# Reading the interface of a minibinder against a VapC toxin

The target is a VapC family toxin from a bacterial type II toxin-antitoxin system.

Target sequence: MRLLLDTHALLWAVGAPDRLTERVRAALLADHNEISLSIASLWEVAIKVSLQRLELSPDWRASIDNGRARMGARWLAVESNHCVQVAQLPWHHRDPFDRMLIAQAMCEGMTLISRDRAVADYSAPVLW

The binder starts as this 64-residue helical design: MSLSEIILELVEEMKKTEGIDEAAEAVFEKIEEMVREGKAEEAAELFAEFMNQQFEKWLEENRQ

Computed backbone of the complex, before any changes:
Amino acid sequence: MRLLLDTHALLWAVGAPDRLTERVRAALLADHNEISLSIASLWEVAIKVSLQRLELSPDWRASIDNGRARMGARWLAVESNHCVQVAQLPWHHRDPFDRMLIAQAMCEGMTLISRDRAVADYSAPVLW
Amino acid sequence: MSLSEIILELVEEMKKTEGIDEAAEAVFEKIEEMVREGKAEEAAELFAEFMNQQFEKWLEENRQ
């Protein structure tokens, strides 16, 4: 499977893996799975930290990149076709970065790792 | 929602990040101008390019 973590799953995988389900942890450990983290998630974290909606250590960017490397995950760039796909999504979710992650999963043929039940209403496969 | 509306929504969220410098603000203004001119796809291309470049800048700053 080609996996894309949503922002919450990314933060738990890096800093609190016990909060992930056994199913998600097994999927992240399986050698045949490819793990991606979106740069859109970094922007979402940066915005939330700036708005004081998320409290992280000052070195959180380095911590996330170190966790990415330990998982063997790759950074997924944003492409203009991802933006086009966002515009075509049903209006079920208000956070534009969450919608970007869904759109990326659809465009790239990835399974989205997400706890959010609203994501199940989209065409992208979801694992939790 | 239109591509123009999505791009503007994302730009407005990105402006909430602390430490946005003048170069980043100039890019946001250019994207907004492209949207007003009906160049939504060109705006999306510049938006994606900016997100990726800003990410590379952040990684370089954290390698020190």

The site on the target is mostly helical. It includes nonpolar side chains such as L42, W43, V86, P96 and F97, along with polar ones such as S50, R61, D65 and R99. The binder meets it with its first and third helices and nearby loops. All structures and outcomes here are computed, with nothing measured at the bench.

Each mutant is compared with the reference, the best design up to that point. Position numbers in substitutions always refer to the binder.

1. What happens with E to W at position 13, which lies against target F97, and E to S at position 45, which grazes target S80? Result: Predicted binding is reduced, and the starting design remains the reference. Binder W13 reaches target I47 and P96 as well as F97, while position 45 stays peripheral. The added contacts do not explain the loss.

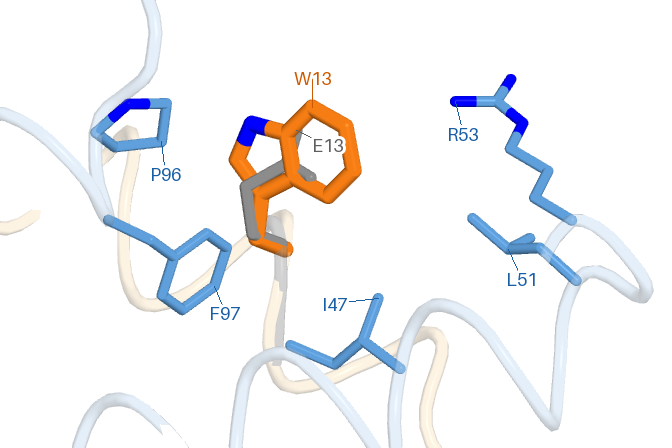
E to W at position 13, with the old side chain gray, the new one orange and target residues, including I47, P96 and F97, blue. In every panel, a dashed line is a polar contact in that particular model; the text goes by what most predictions agree on, which may be fewer bonds.

2. Binder I7 rests on target C83, and binder E13 on target F97. How do I to S at position 7 and E to I at position 13 fare? Result: The pair is predicted to be very damaging and is dropped. The binder cannot be placed reliably. Serine may remove nonpolar support from the first helix, but either substitution could be responsible.

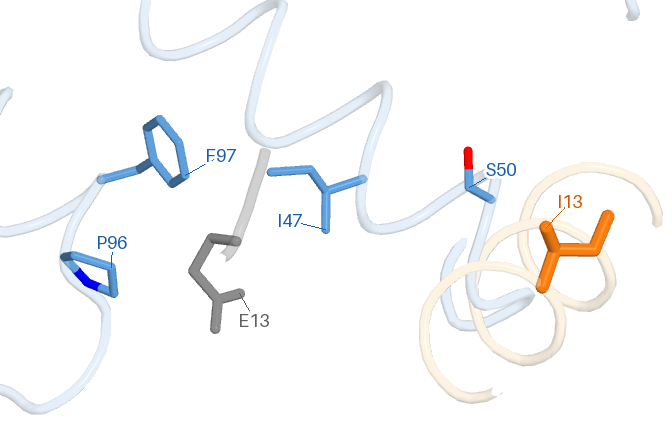
E to I at position 13, overlaid on the reference pose near target I47, P96 and F97.

3. What about L to F at position 10, which touches target P96 and F97, with F to L at position 47, which touches target C83? Result: Predicted binding is improved, and this mutant becomes the reference. Binder F10 adds target M100, while binder L47 only brushes target C83. Binder I7 and M51 lose target C83 and A40, respectively. Moving aromatic bulk may improve the fit, though neither substitution is isolated.

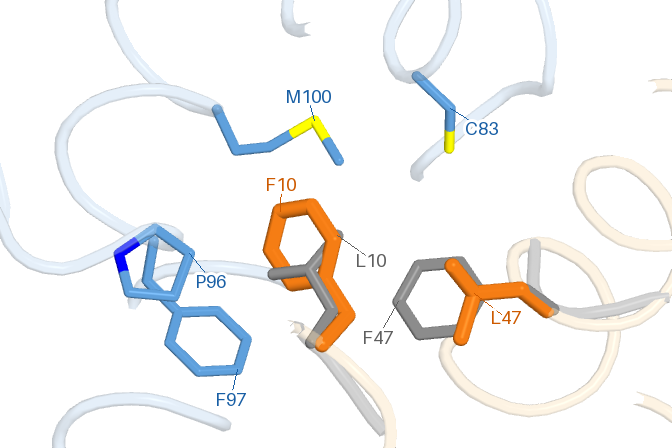
L to F at position 10 and F to L at position 47, with target C83, P96, F97 and M100.

4. Binder I6 meets target V86 and A87, and binder L59 meets target D65. What follows from I to V at position 6 and L to M at position 59? Result: The modelled interaction gets stronger, so both are carried forward. Each keeps the same partners. The smaller valine or the more flexible methionine may settle in more easily, but the contacts do not tell us.

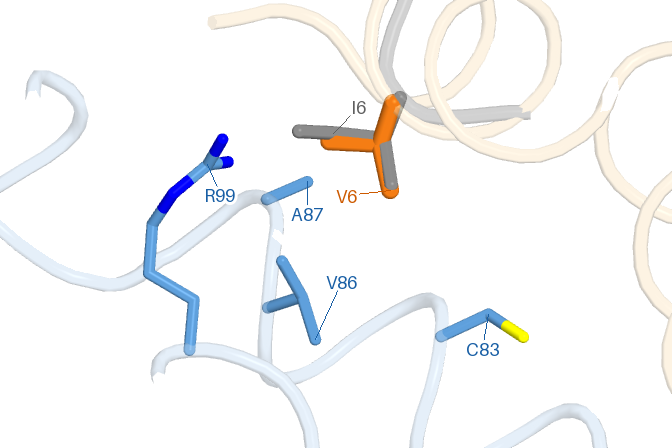
I to V at position 6, beside target V86 and A87.

5. Binder M1 now touches target H92, while binder E18, in a loop, lies against target S50 and hydrogen bonds to it through the backbone. Do M to V at position 1 and E to Q at position 18 matter? Result: They are predicted to be tolerated, and the reference stays. Binder V1 skims target A87 and R99, and binder E45 loses its contact with target S80. Binder Q18 keeps the backbone bond, which plausibly needs no particular side chain.

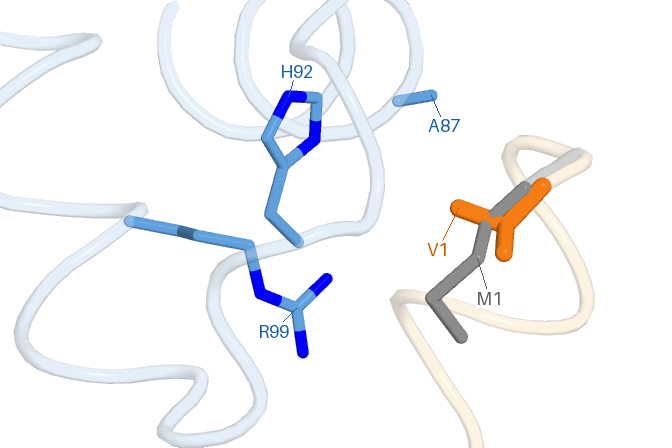
M to V at position 1, near target A87, H92 and R99.

6. In the third helix, binder A48 sits against target V78 and E79, and binder N52 touches target A77 and hydrogen bonds to the backbone of target V78. What do A to V at position 48 and N to T at position 52 do? Result: Predicted binding is sharply reduced, and neither is kept. No dependable pose emerges. Valine may crowd the target, threonine may be too short for the bond, and both branch near the backbone, which helices disfavor.

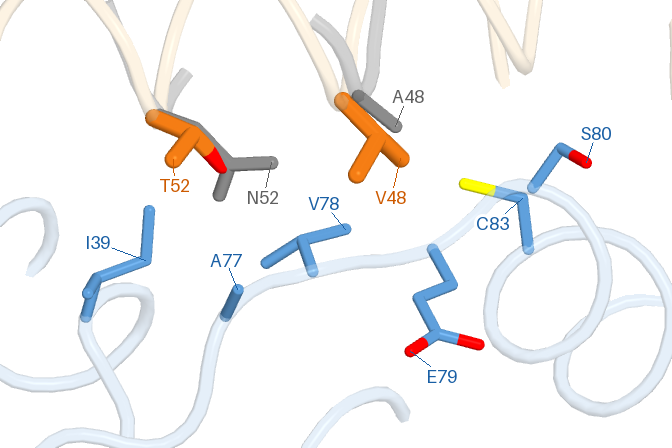
A to V at position 48 and N to T at position 52, overlaid on the reference pose by target A77, V78 and E79.

7. How does the design respond to F to L at position 10, which contacts target P96, F97 and M100, plus M to W at position 14, which contacts target W43? Result: The modelled interaction gets much weaker, and the reference holds. The binder's placement is uncertain. Since the starting design accommodates leucine at position 10, the bulky tryptophan is the likelier cause.

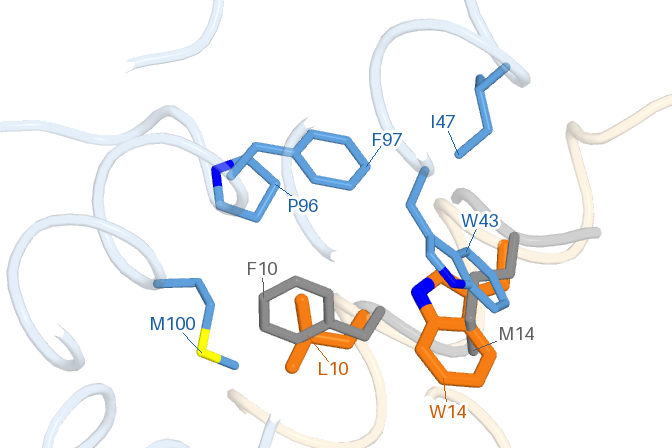
F to L at position 10 and M to W at position 14, with target W43, P96, F97 and M100.

8. Binder M14 leans on target W43, and binder E45 on target S80. What comes of M to Q at position 14 and E to F at position 45? Result: This mutant is predicted to be very harmful to binding and is set aside. It yields no trustworthy pose. Position 14 may need a side chain both nonpolar and flexible, which neither glutamine nor tryptophan is, although the phenylalanine could also contribute.

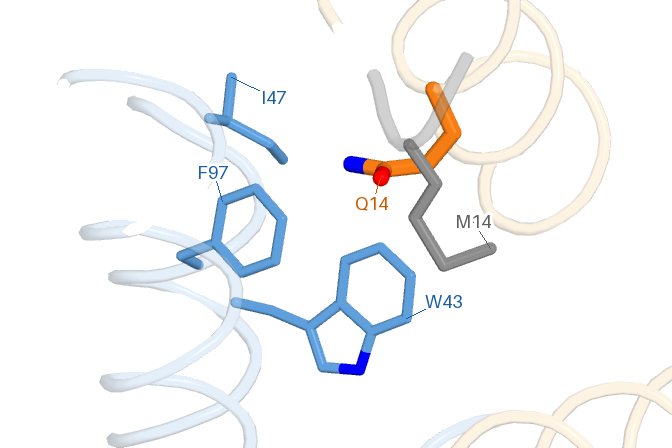
M to Q at position 14, overlaid on the reference pose near target W43, I47 and F97.

9. What of S to L at position 2, in faint contact with target A87, and A to Q at position 48, against target V78 and E79? Result: Predicted binding is greatly reduced, so both are discarded. The new residues keep the same partners, and binder E45 loses target S80, which seems too little to explain the drop. Both mutants that enlarge position 48 fare badly, suggesting that space there is tight.

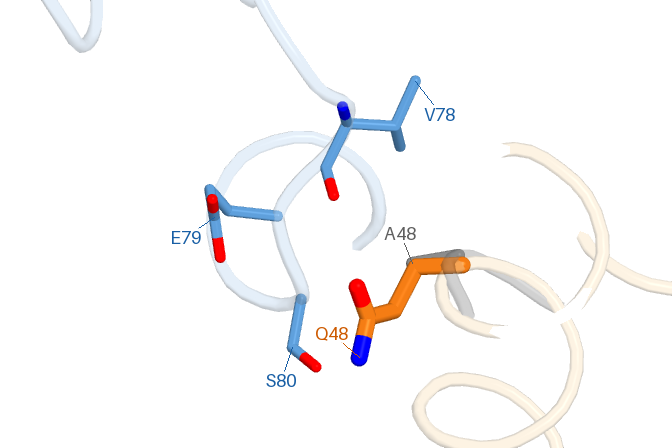
A to Q at position 48, beside target V78, E79 and S80.

10. Binder E18 holds target S50 through a backbone bond, and binder N62 touches target R61. What is the effect of E to K at position 18 and N to A at position 62? Result: The pair is predicted to be advantageous and enters the reference. Binder K18 keeps the bond, binder A62 touches target R61 and A62, and binder M59 gains target R61. A small, helix-friendly alanine may let the helix end sit closer, though the charge reversal could also help.

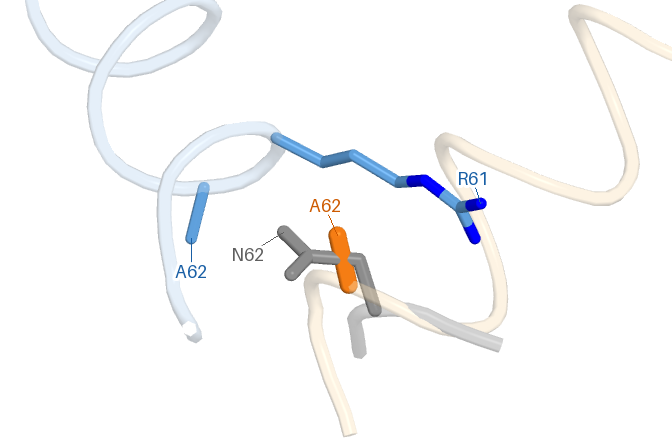
N to A at position 62, with target R61 and A62.

11. What happens with F to L at position 10, on target P96, F97 and M100, and K to E at position 18, on target S50? Result: Predicted binding is essentially unchanged, and the reference is retained. Leucine gives up target M100, and the loop's bond persists. Both substitutions restore starting residues, hinting that the earlier gains may owe more to their partners at positions 47 and 62.

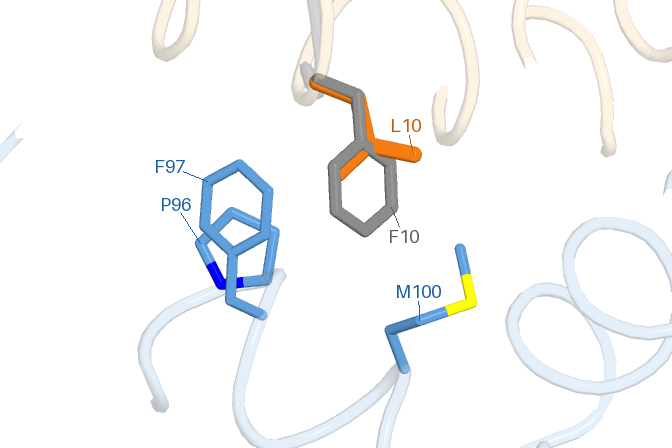
F to L at position 10, facing target P96, F97 and M100.

12. Binder E9 touches target P96 and forms a salt bridge with target R99, while binder F55 covers target I39, L42 and W75. How do E to Q at position 9 and F to V at position 55 fare? Result: They are predicted to be harmless but are not adopted. Glutamine hydrogen bonds to target R99, and valine loses target W75. New contacts from binder A44 to target S80 and binder N52 to target I39 may compensate.

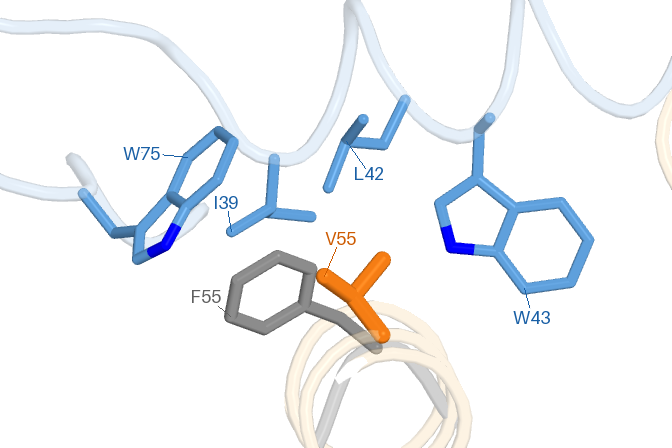
F to V at position 55, among target I39, L42, W43 and W75.

13. What if F to L at position 10, against target P96, F97 and M100, comes with K to D at position 18, against target S50? Result: The modelled interaction stays about as strong, and the reference stands. Target M100 is again lost, and aspartate keeps the backbone bond. That bond survives with E, Q, K and D, so charge at position 18 appears unimportant to it.

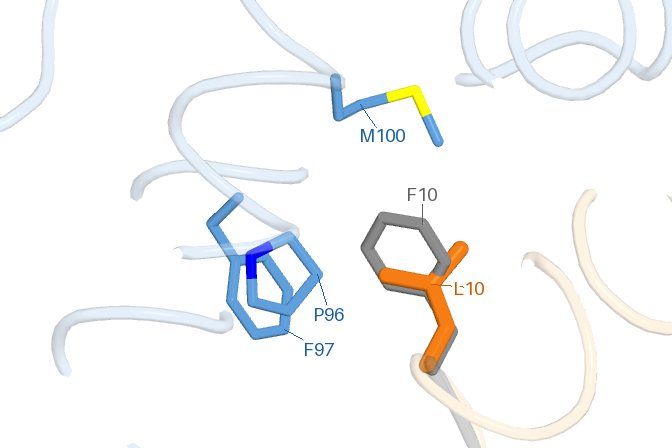
F to L at position 10, next to target P96, F97 and M100.

14. Binder M1 now just reaches target A87 and R99, and binder E13 rests on target F97. What do M to L at position 1 and E to F at position 13 bring? Result: Predicted binding is about the same, so neither is kept. Leucine remains marginal, and phenylalanine adds target P96. As with tryptophan at position 13, extra contact comes without a predicted gain.

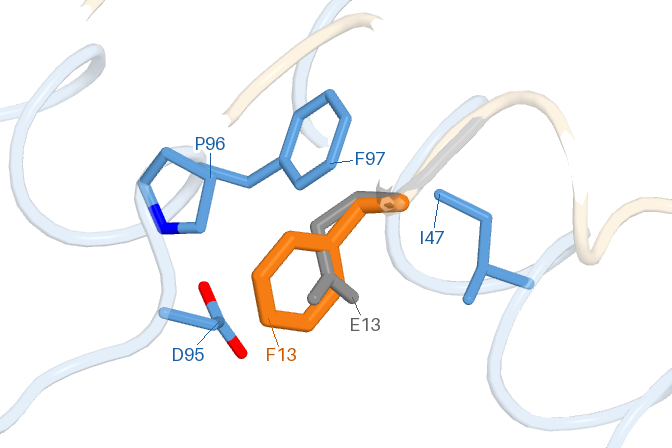
E to F at position 13, near target I47, P96 and F97.

15. What about M to Q at position 1, loosely touching target A87 and R99, and T to A at position 17, loosely touching target W43, A46, I47 and S50? Result: The pair is predicted to be tolerated, leaving the reference in place. Glutamine hydrogen bonds to target R99, and alanine loses target A46. Such loop contacts at the rim probably count for little.

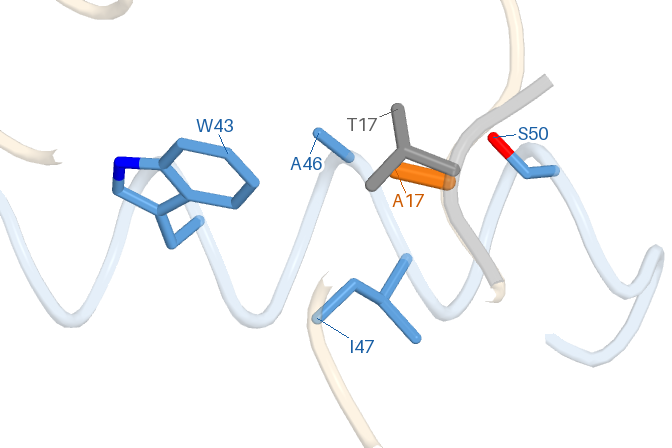
T to A at position 17, with target W43, A46, I47 and S50.

16. Binder F50 lies on target W43, and binder A62 on target R61 and A62. What follows from F to W at position 50 and A to W at position 62? Result: The modelled interaction gets far weaker, and the mutant is dropped. Both tryptophans keep the old partners, and binder W62 adds target D59, so the contacts offer no explanation. Extra bulk at either position may strain the fit.

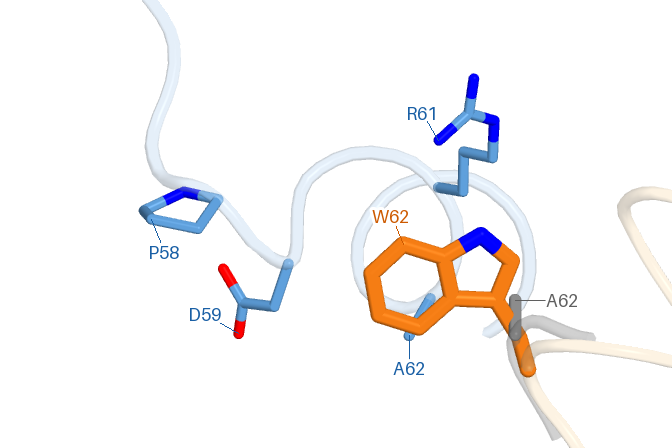
A to W at position 62, beside target D59, R61 and A62.

17. Binder W58 contacts target L42, W43, A46 and R61, and binder M59 contacts target L42, R61 and D65. How do W to Y at position 58 and M to Y at position 59 fare? Result: They are predicted to be damaging and are not kept. Binder Y58 meets target R61, D65 and W75, and binder Y59 meets target A77. Among other shifts, binder K16 leaves target L51, and binder E61 loses its salt bridge to target R61. The binder seems to slide, perhaps because tryptophan no longer anchors it.

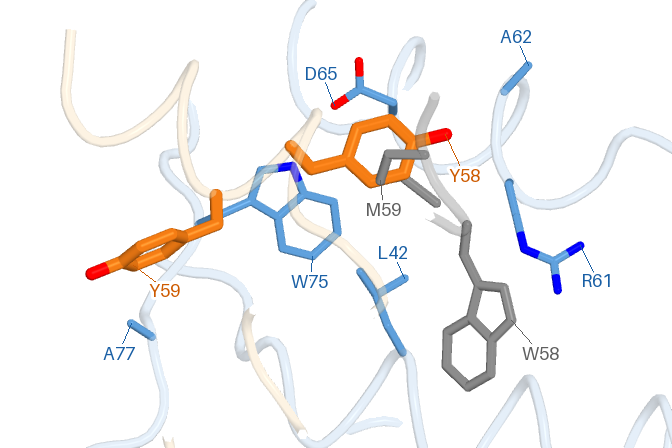
W to Y at position 58 and M to Y at position 59, with the old binder overlaid on the new pose near target L42, R61, D65, W75 and A77.

18. What is the effect of L to H at position 47, which brushes target C83, and E to Q at position 61, which forms a salt bridge with target R61? Result: Predicted binding is roughly unchanged, and the reference stays. Histidine remains marginal, glutamine finds no lasting partner, and binder M59 loses target R61. Binder I7 and M51 regain target C83 and A40, respectively, so the salt bridge may be either minor or compensated for.

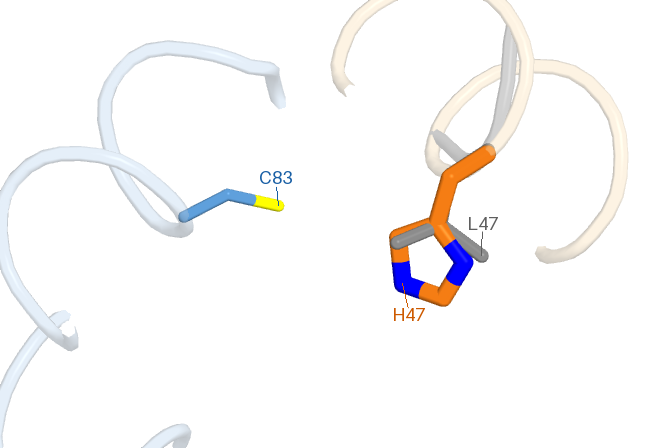
L to H at position 47, beside target C83.

The best design overall is mutant 10, with predicted binding greatly improved over the start and a confidently modelled interface. It carries the new binder residues V6, F10, K18, L47, M59 and A62.

Final sequence: MSLSEVILEFVEEMKKTKGIDEAAEAVFEKIEEMVREGKAEEAAELLAEFMNQQFEKWMEEARQ

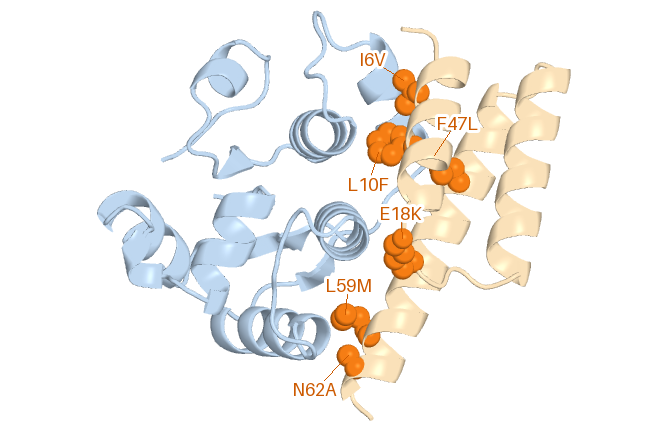
The final complex, with the target pale blue, the binder pale orange and side chains that differ from the start as orange spheres.

The predictions favor a binder that surrounds target W43 with well-fitted, largely nonpolar side chains: binder M14, F50, M51 and W58. On the first helix, they favor nonpolar binder L3 and V6 along target C83 to A87, and either F or L at position 10 against target P96 and F97. On the third, they favor alanine at positions 48 and 62, a flexible methionine at 59, and asparagine at 52 to bond with the backbone of target V78. Binder positions 1, 9, 17, 18, 47, 55 and 61 appear more forgiving.

Because the substitutions come in pairs, advice on any single position is an inference. With that limit, the predictions argue against enlarging position 48, shortening 52, making 14 bulky or polar, putting serine at 7, placing tryptophan at 50 or 62, and trading 58 and 59 for tyrosines. They give no reward for adding bulk at position 13 simply to touch more of the target.